# Interface changes in a minibinder against FlgN

The target is flagella synthesis protein FlgN from Eubacteriales.

Target sequence: MIDAVWTDNLIRVLELENKFYAQILEEAEKKTDIIVKGDVQALEETTIREQKIVKELEKLNSAREQIVVQIARKLGKKPAEVTASCLAEILPEDKAKKLLSVRDSLRETIEKLKARNDTNQKLLENAIEYINFSLNLYMQPAPQTTQYGRKGAEKQINGGSVLDIKY

Starting binder, the first template: MSEKEKIIELIKKIIKKFNGEKFKELLLDFLEELKKADEGSDEYYDVINDFKEALIEIKKTLLKQLYFWGDIFNLKKLSKIIFIQ

Folding the sequences together gives this model.
């Protein structure tokens, strides 16, 4: 019914996705401490590595989607109906077990990545807000004063800023 | 507190939050330069502006990460893989 090459290729793509998602998760886990420490150079290096890995994942996601579309056509199903569970019901037992194992691993890795990313995003947002508050409080020129050089520091207190702002 | 003292405390808070080796060295240098500069002098305002520029560069780096991994970038799209549901 379904060509074995298609299902073998699907499992191979899922294995590769699992590998690259695990690499992204590792980067996300190390990044939490990098953000807390404020190590901006390490964070830039992390960004470069993450971009390369995501490019590979985008290719693999596209390849998986194309394979799923072809399988869906052969099954007379919509692509959205073709899940790993759906295929496991029609595959030989050893292949079905392998598919579901890789699916479970991938699902777990993505959920961990999602949770860690939520943490990292909140830490980044907090750091940015603290920087913004600091810049607005002490170092932004007052709206009615034009600063022509480094002598124009009237912005810091003359604007009536109150330093009892809650931290 | 004077403005100088308030800025010194701000720098100290940032050092505690963004404690990487090279960043910490930069902020400690700003702190030492600020302590030496007479409040209101040209040197004082040069140190303040250099510190402001450093904060802006840090913010750019943090924003790049935030944009790349925001829920509207790739992670939200990648986590919607129906096949593995």
């Amino acid at each position: 019914m379904i060509d074995a090459v298609w299902t073998d290729n699907l499992i191979r793509v899922l294995e590769l996705e699992n590998k690259f998602y695990a690499q992204i998760l590792e980067e996300a886990e190390k990044k939490t401490d990098i953000i807390v420490k404020g190590d901006v150079q390490a964070l830039e290096e992390t960004t470069i590595r993450e971009q390369k890995i995501v490019k590979e994942l985008e290719k693999l996601n596209s390849a998986r989607e194309q394979i799923v579309v072809q399988i869906a056509r052969k099954l007379g199903k919509k692509p959205a109906e073709v899940t790993a569970s759906c295929l496991a019901e029609i595959l030989p037992e050893d292949k079905a077990k392998k598919l579901l194992s890789v699916r479970d691993s991938l699902r777990e890795t993505i959920e961990k990545l999602k949770a860690r990313n939520d943490t990292n995003q909140k830490l980044l947002e907090n750091a940015i807000e603290y920087i913004n508050f600091s810049l607005n409080l002490y170092m932004q020129p007052a709206p009615q004063t034009t600063q022509y050089g480094r002598k124009g520091a009237e912005k810091q207190i003359n604007g009536g800023s109150v330093l009892d702002i809650k931290y | 507190m004077s403005e100088k003292e308030k800025i010194i405390e701000l720098i100290k808070k940032i050092i505690k939050k963004f404690n990487g080796e090279k960043f910490k060295e930069l902020l400690l240098d700003f702190l030492e330069e600020l302590k030496k500069a007479d409040e209101g002098s040209d040197e004082y305002y040069d140190v303040i502006n250099d510190f402001k520029e450093a904060l802006i560069e840090i913010k750019k780096t943090l924003l790049k990460q935030l944009y790349f991994w925001g829920d509207i970038f790739n992670l939200k799209k990648l986590s919607k893989i129906i096949f593995i549901q």

Every structure and binding outcome described here is computed rather than measured.

## Round 1: G20K + N49K + L75Q

G20K + N49K + L75Q is predicted to leave the binder about as potent as the template, which is retained. The pose shifts, and binder loop residue 20 trades a backbone hydrogen bond with target K37 for packing against target A127. In binder helix 3, Q75 loses the leucine's contacts with target L113 and N117, while position 49 stays unengaged. Gains and losses may offset each other.

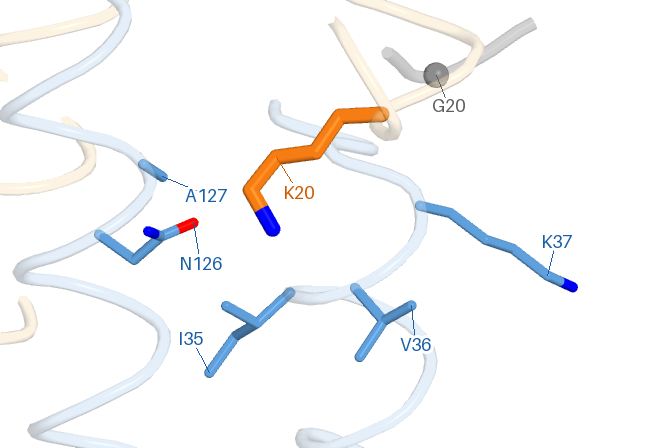
G20K near target K37 and A127, with the old binder superposed on the new pose (old side chain gray, new orange, target residues blue). Dashes in these pictures mark polar contacts in a single prediction; only those that persist from model to model count as bonds in the text.

## Round 2: I81M + F83K

Against the target, I81M + F83K makes for an essentially unchanged binder in the predictions and is not adopted. In the binder's C-terminal tail, residue 81 moves from target R64 to N61. Binder K83 vacates the hydrophobic pocket that phenylalanine fills, lined by target L10, L14, V68, L87 and L99. In the shifted pose, binder Q85 takes over the backbone hydrogen bond to target A84, perhaps compensating.

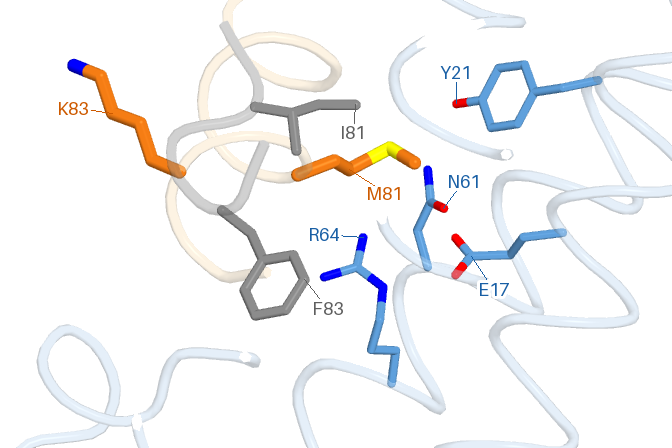
I81M + F83K with target Y21, N61 and R64, the old binder superposed on the new pose.

## Round 3: E3I + K59Q

Engineered into the template, E3I + K59Q loosens predicted binding and is dropped. Binder position 3, in helix 1, has no lasting contact in either form. In helix 3, Q59 keeps the hydrogen bond to target N132 and packing on I131 but no longer reaches target I128. Lysine's longer aliphatic stem may cover these isoleucines better, although the change is not tested alone.

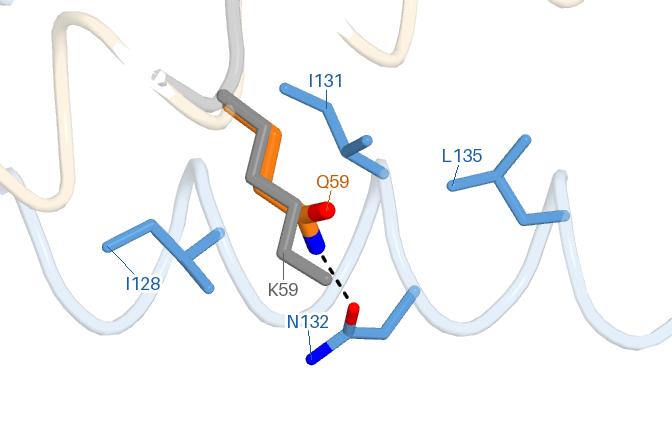
K59Q with target I128, I131 and N132.

## Round 4: K17Y + F23E

K17Y + F23E is expected to render the binder more potent, and this design becomes the template. In binder helix 1, K17 meets only target Y130, whereas Y17 also lies against target A127 and hydrogen-bonds to its backbone. In helix 2, F23 merely grazes target G38, whereas E23 contacts target V40 and bonds to the Q41 backbone. Binder F73 also engages target L113, K114 and N117. These additions plausibly outweigh repulsion between E23 and target D39.

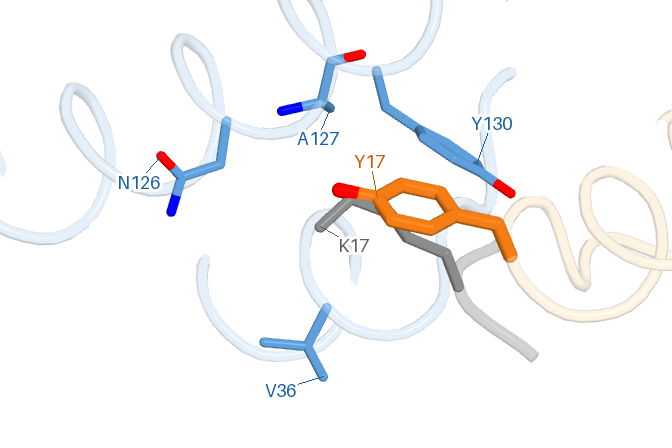
K17Y with target A127 and Y130.

## Round 5: E23A + F73V

E23A + F73V makes for a worse predicted binder, so the template stands. Binder A23 lacks the carboxylate to bond with the target Q41 backbone and also loses target V40. In helix 3, the short V73 gives up the ring's contacts with target L113, K114 and N117. Either truncation could explain the decline.

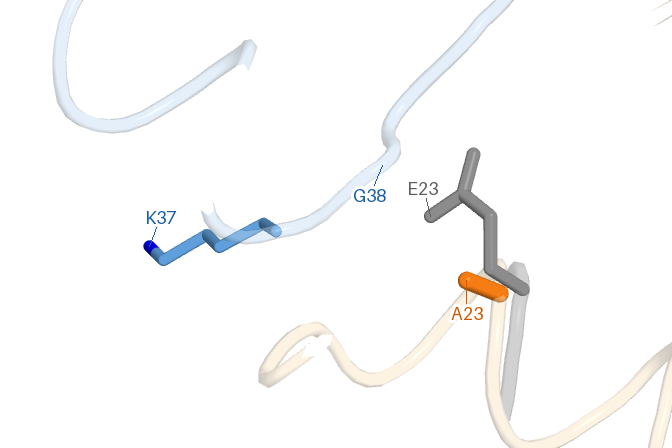
E23A near target K37 and G38, the old binder superposed on the new pose.

## Round 6: F51W + L66A

Introduced into the template, F51W + L66A greatly loosens modelled binding and is rejected. Both changes lie in binder helix 3. The bulkier W51 loses the phenylalanine's contact with target Y138. Binder L66 rests against target Q121 and E125 and bonds to Q121 through its backbone, whereas A66 contacts only target L124. Poorer fit at two separate sites may account for the large effect.

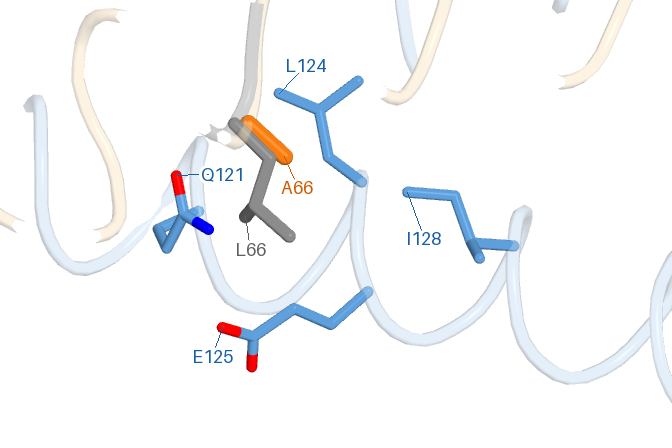
L66A with target Q121, L124 and E125.

## Round 7: L55H + F73Y + I81M

L55H + F73Y + I81M is predicted to render the binder far less potent and is discarded. In the template, binder L55 contacts target L135, F73 the target patch around L113, and I81 target R64. The variant cannot be placed reliably, so no new contacts explain the result. Polar groups at two packing sites in helix 3 are one possible cause.

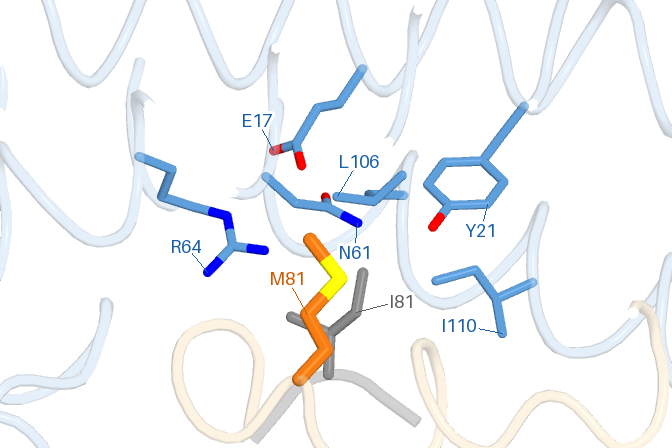
I81M with target Y21, N61 and R64.

## Round 8: E23F + Y67H + W69Y

Against the target, E23F + Y67H + W69Y makes for a worse modelled binder and is not kept. Restoring binder F23 removes the bond to the target Q41 backbone, while position 67 remains unengaged. In helix 3, W69 lies against target I24, E50 and V54 and hydrogen-bonds to E50. Y69 instead bonds to target K31 and packs along N117, N120, Q121 and L124. These new contacts apparently do not repay the combined losses.

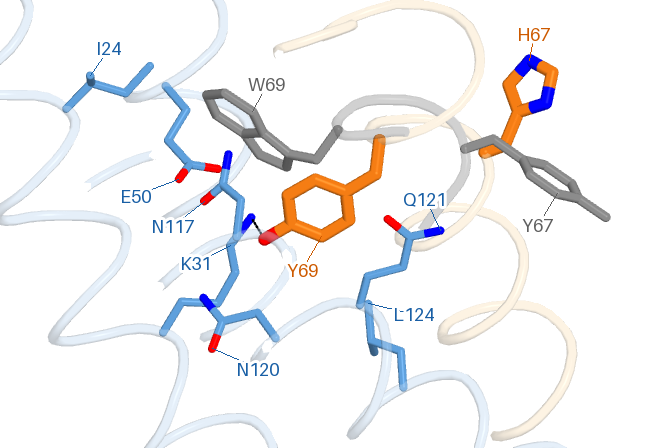
Y67H + W69Y with target I24, K31, E50 and N117.

## Round 9: I7L + L66N

Built into the template, I7L + L66N weakens computed binding and is set aside. In binder helix 1, L7 only brushes target Y138, against which isoleucine packs. The polar N66 loses its backbone bond to target Q121 and most contact with that helix, and binder W69 loses its bond to target E50. As with alanine, a smaller, less hydrophobic residue at 66 may seat helix 3 less well.

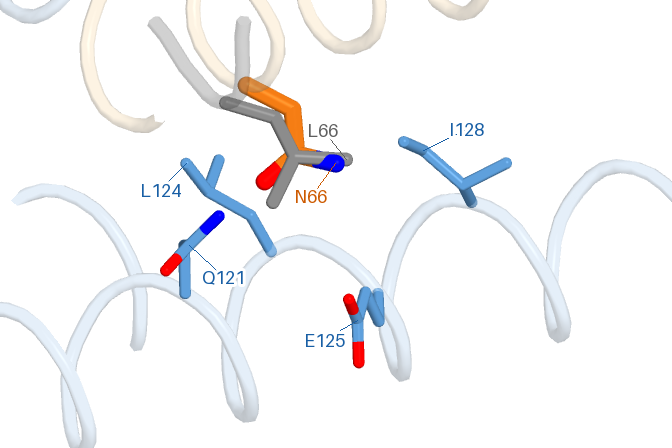
L66N with target Q121, L124, E125 and I128.

## Round 10: F51W + I56F

F51W + I56F is expected to make the binder much less potent than the template, which stays. The pose shifts, binder residue 51 moves from target Y138 to M139, and F56 loses the isoleucine's contact with target L135. Larger rings may fit this stretch of helix 3 poorly. Both designs containing F51W fare much worse, though neither isolates it.

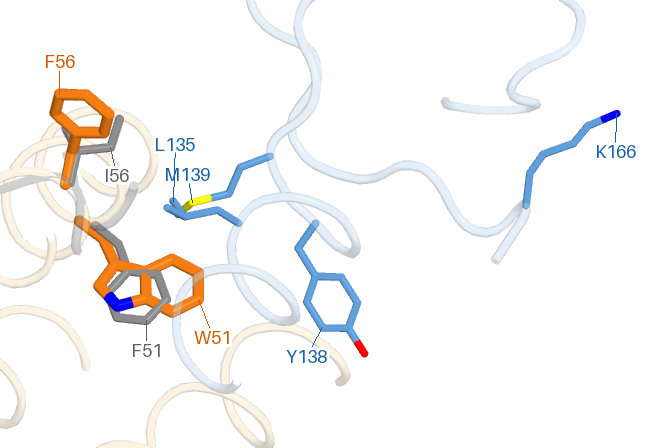
F51W + I56F with target L135, Y138 and M139.

## Round 11: I14Y + W69R + F73T

I14Y + W69R + F73T makes for a far worse predicted binder and is dropped. Binder R69 leaves the tryptophan's site at target I24, E50 and V54, making only a backbone hydrogen bond with target Q51, and binder T73 disengages. In the altered pose, binder Y14 reaches target V40, while its helix 1 neighbours I7 and L10 lose target Y138. Replacing two aromatic anchors with polar residues plausibly contributes.

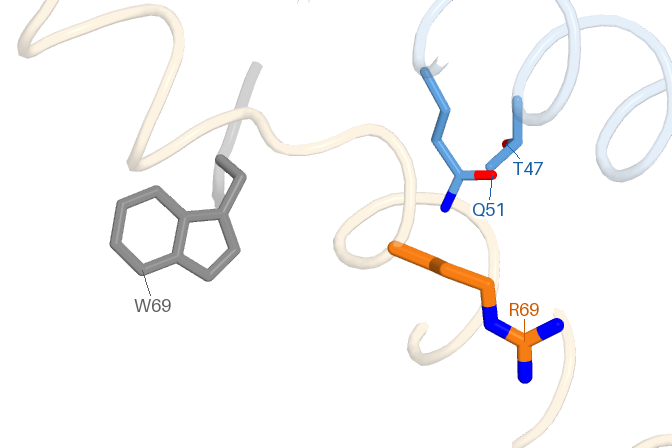
W69R with target T47 and Q51, the old binder superposed on the new pose.

## Round 12: G20W + T61V

Engineered into the template, G20W + T61V loosens predicted binding and is not carried forward. In binder helix 3, V61 adds contact with target L43 but lacks the hydroxyl that bonds to target E44. Binder W20 gains packing on target V40, yet neighbouring N19 loses its backbone bond to target K37. The loop may accommodate tryptophan poorly, though the two effects cannot be separated.

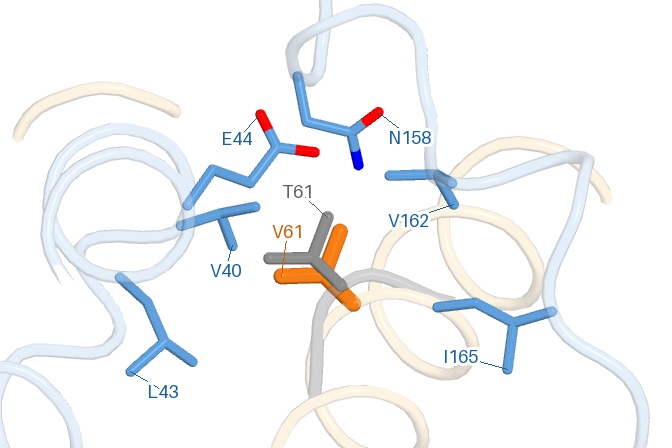
T61V with target V40, L43 and E44.

## Round 13: I14L + L55F + W69S

I14L + L55F + W69S is modelled as rendering the binder far less potent, and the template is retained. Binder position 14 remains marginal, while F55 extends its contact from target L135 to I131 and N132. The small S69 only skims target K31, T47 and E50, and the pose shifts. Losing the indole's packing and hydrogen bond probably contributes, since every design replacing W69 declines.

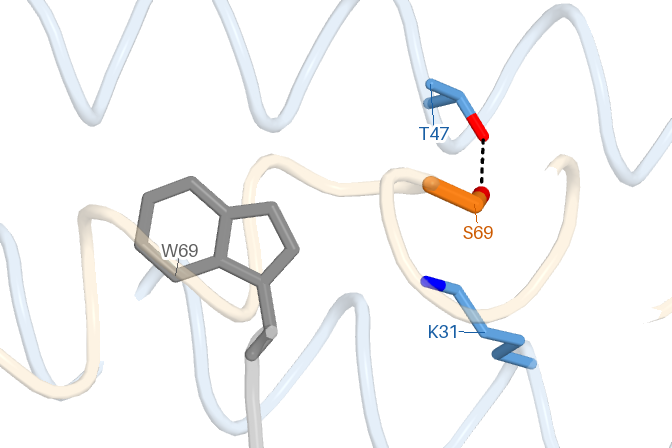
W69S near target K31 and T47, the old binder superposed on the new pose.

## Round 14: L63M + Q65D + I82K

Against the target, L63M + Q65D + I82K makes for a better predicted binder, which becomes the template. In binder helix 3, Q65 hydrogen-bonds to target K31, T47 and E50. D65 keeps the T47 bond and forms a salt bridge with K31, at the price of lying near the like-charged E50. Binder M63 preserves packing on target I128, tail residue 82 largely releases target A80, and binder T61 loses its bond to target E44. The salt bridge is the likeliest benefit, but no variant isolates it.

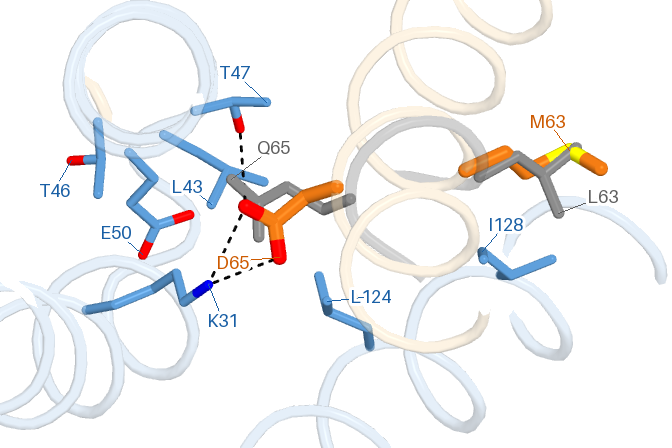
L63M + Q65D with target K31, T47, E50 and I128.

## Round 15: L10Q + F18H + D65K

Introduced into the template, L10Q + F18H + D65K sharply loosens computed binding and is rejected. Binder K65 leaves target K31, presumably repelled, and pairs with target E44 in a shifted pose. In the binder loop, the more polar H18 loses target I131 and scarcely meets G38 and V40. A new hydrogen bond from binder Q10 to target Y138 appears insufficient to compensate.

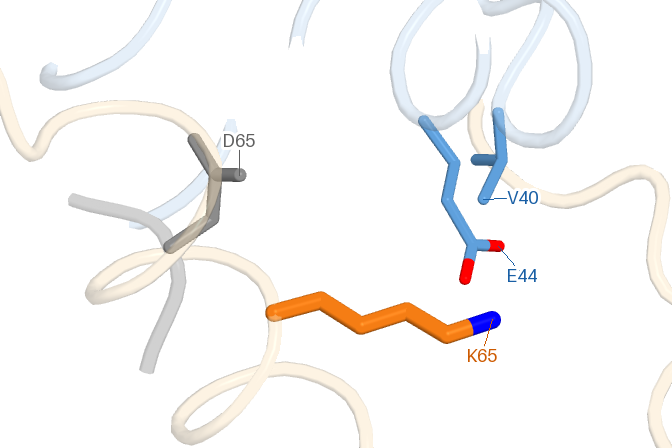
D65K with target V40 and E44, the old binder superposed on the new pose.

## The resulting design

The best design is that of round 14, carrying K17Y + F23E + L63M + Q65D + I82K. It is predicted to bind far better than the starting binder, with a confidently modelled interface.

Final sequence: MSEKEKIIELIKKIIKYFNGEKEKELLLDFLEELKKADEGSDEYYDVINDFKEALIEIKKTLMKDLYFWGDIFNLKKLSKIKFIQ

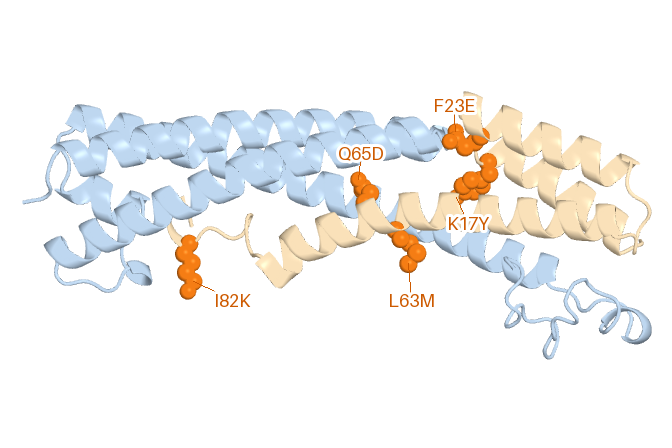
The whole final complex, with the target pale blue, the binder pale orange and side chains that differ from the start as orange spheres.

## What the predictions favor

Because all changes come in groups, preferences at single positions are inferences. Binder helix 3 carries much of the interface. The predictions favor tryptophan at 69 against target I24, E50 and V54, phenylalanine at 73 against target L113, and leucine at 66 against target Q121. Binder F51, L55 and the long K59 suit the largely hydrophobic target face from I128 to Y138, supported by binder I7, L10 and F18.

Polar groups are favored where they have a specific partner: binder Y17 and E23 with the backbones of target A127 and Q41, and binder D65 with target K31. The tail appears more tolerant, even at the well-packed F83.

The predictions argue against shrinking binder residues 66, 69 or 73, enlarging 51 or 56, placing histidine at 18 or 55, removing the carboxylate at 23, and putting a positive charge at 65.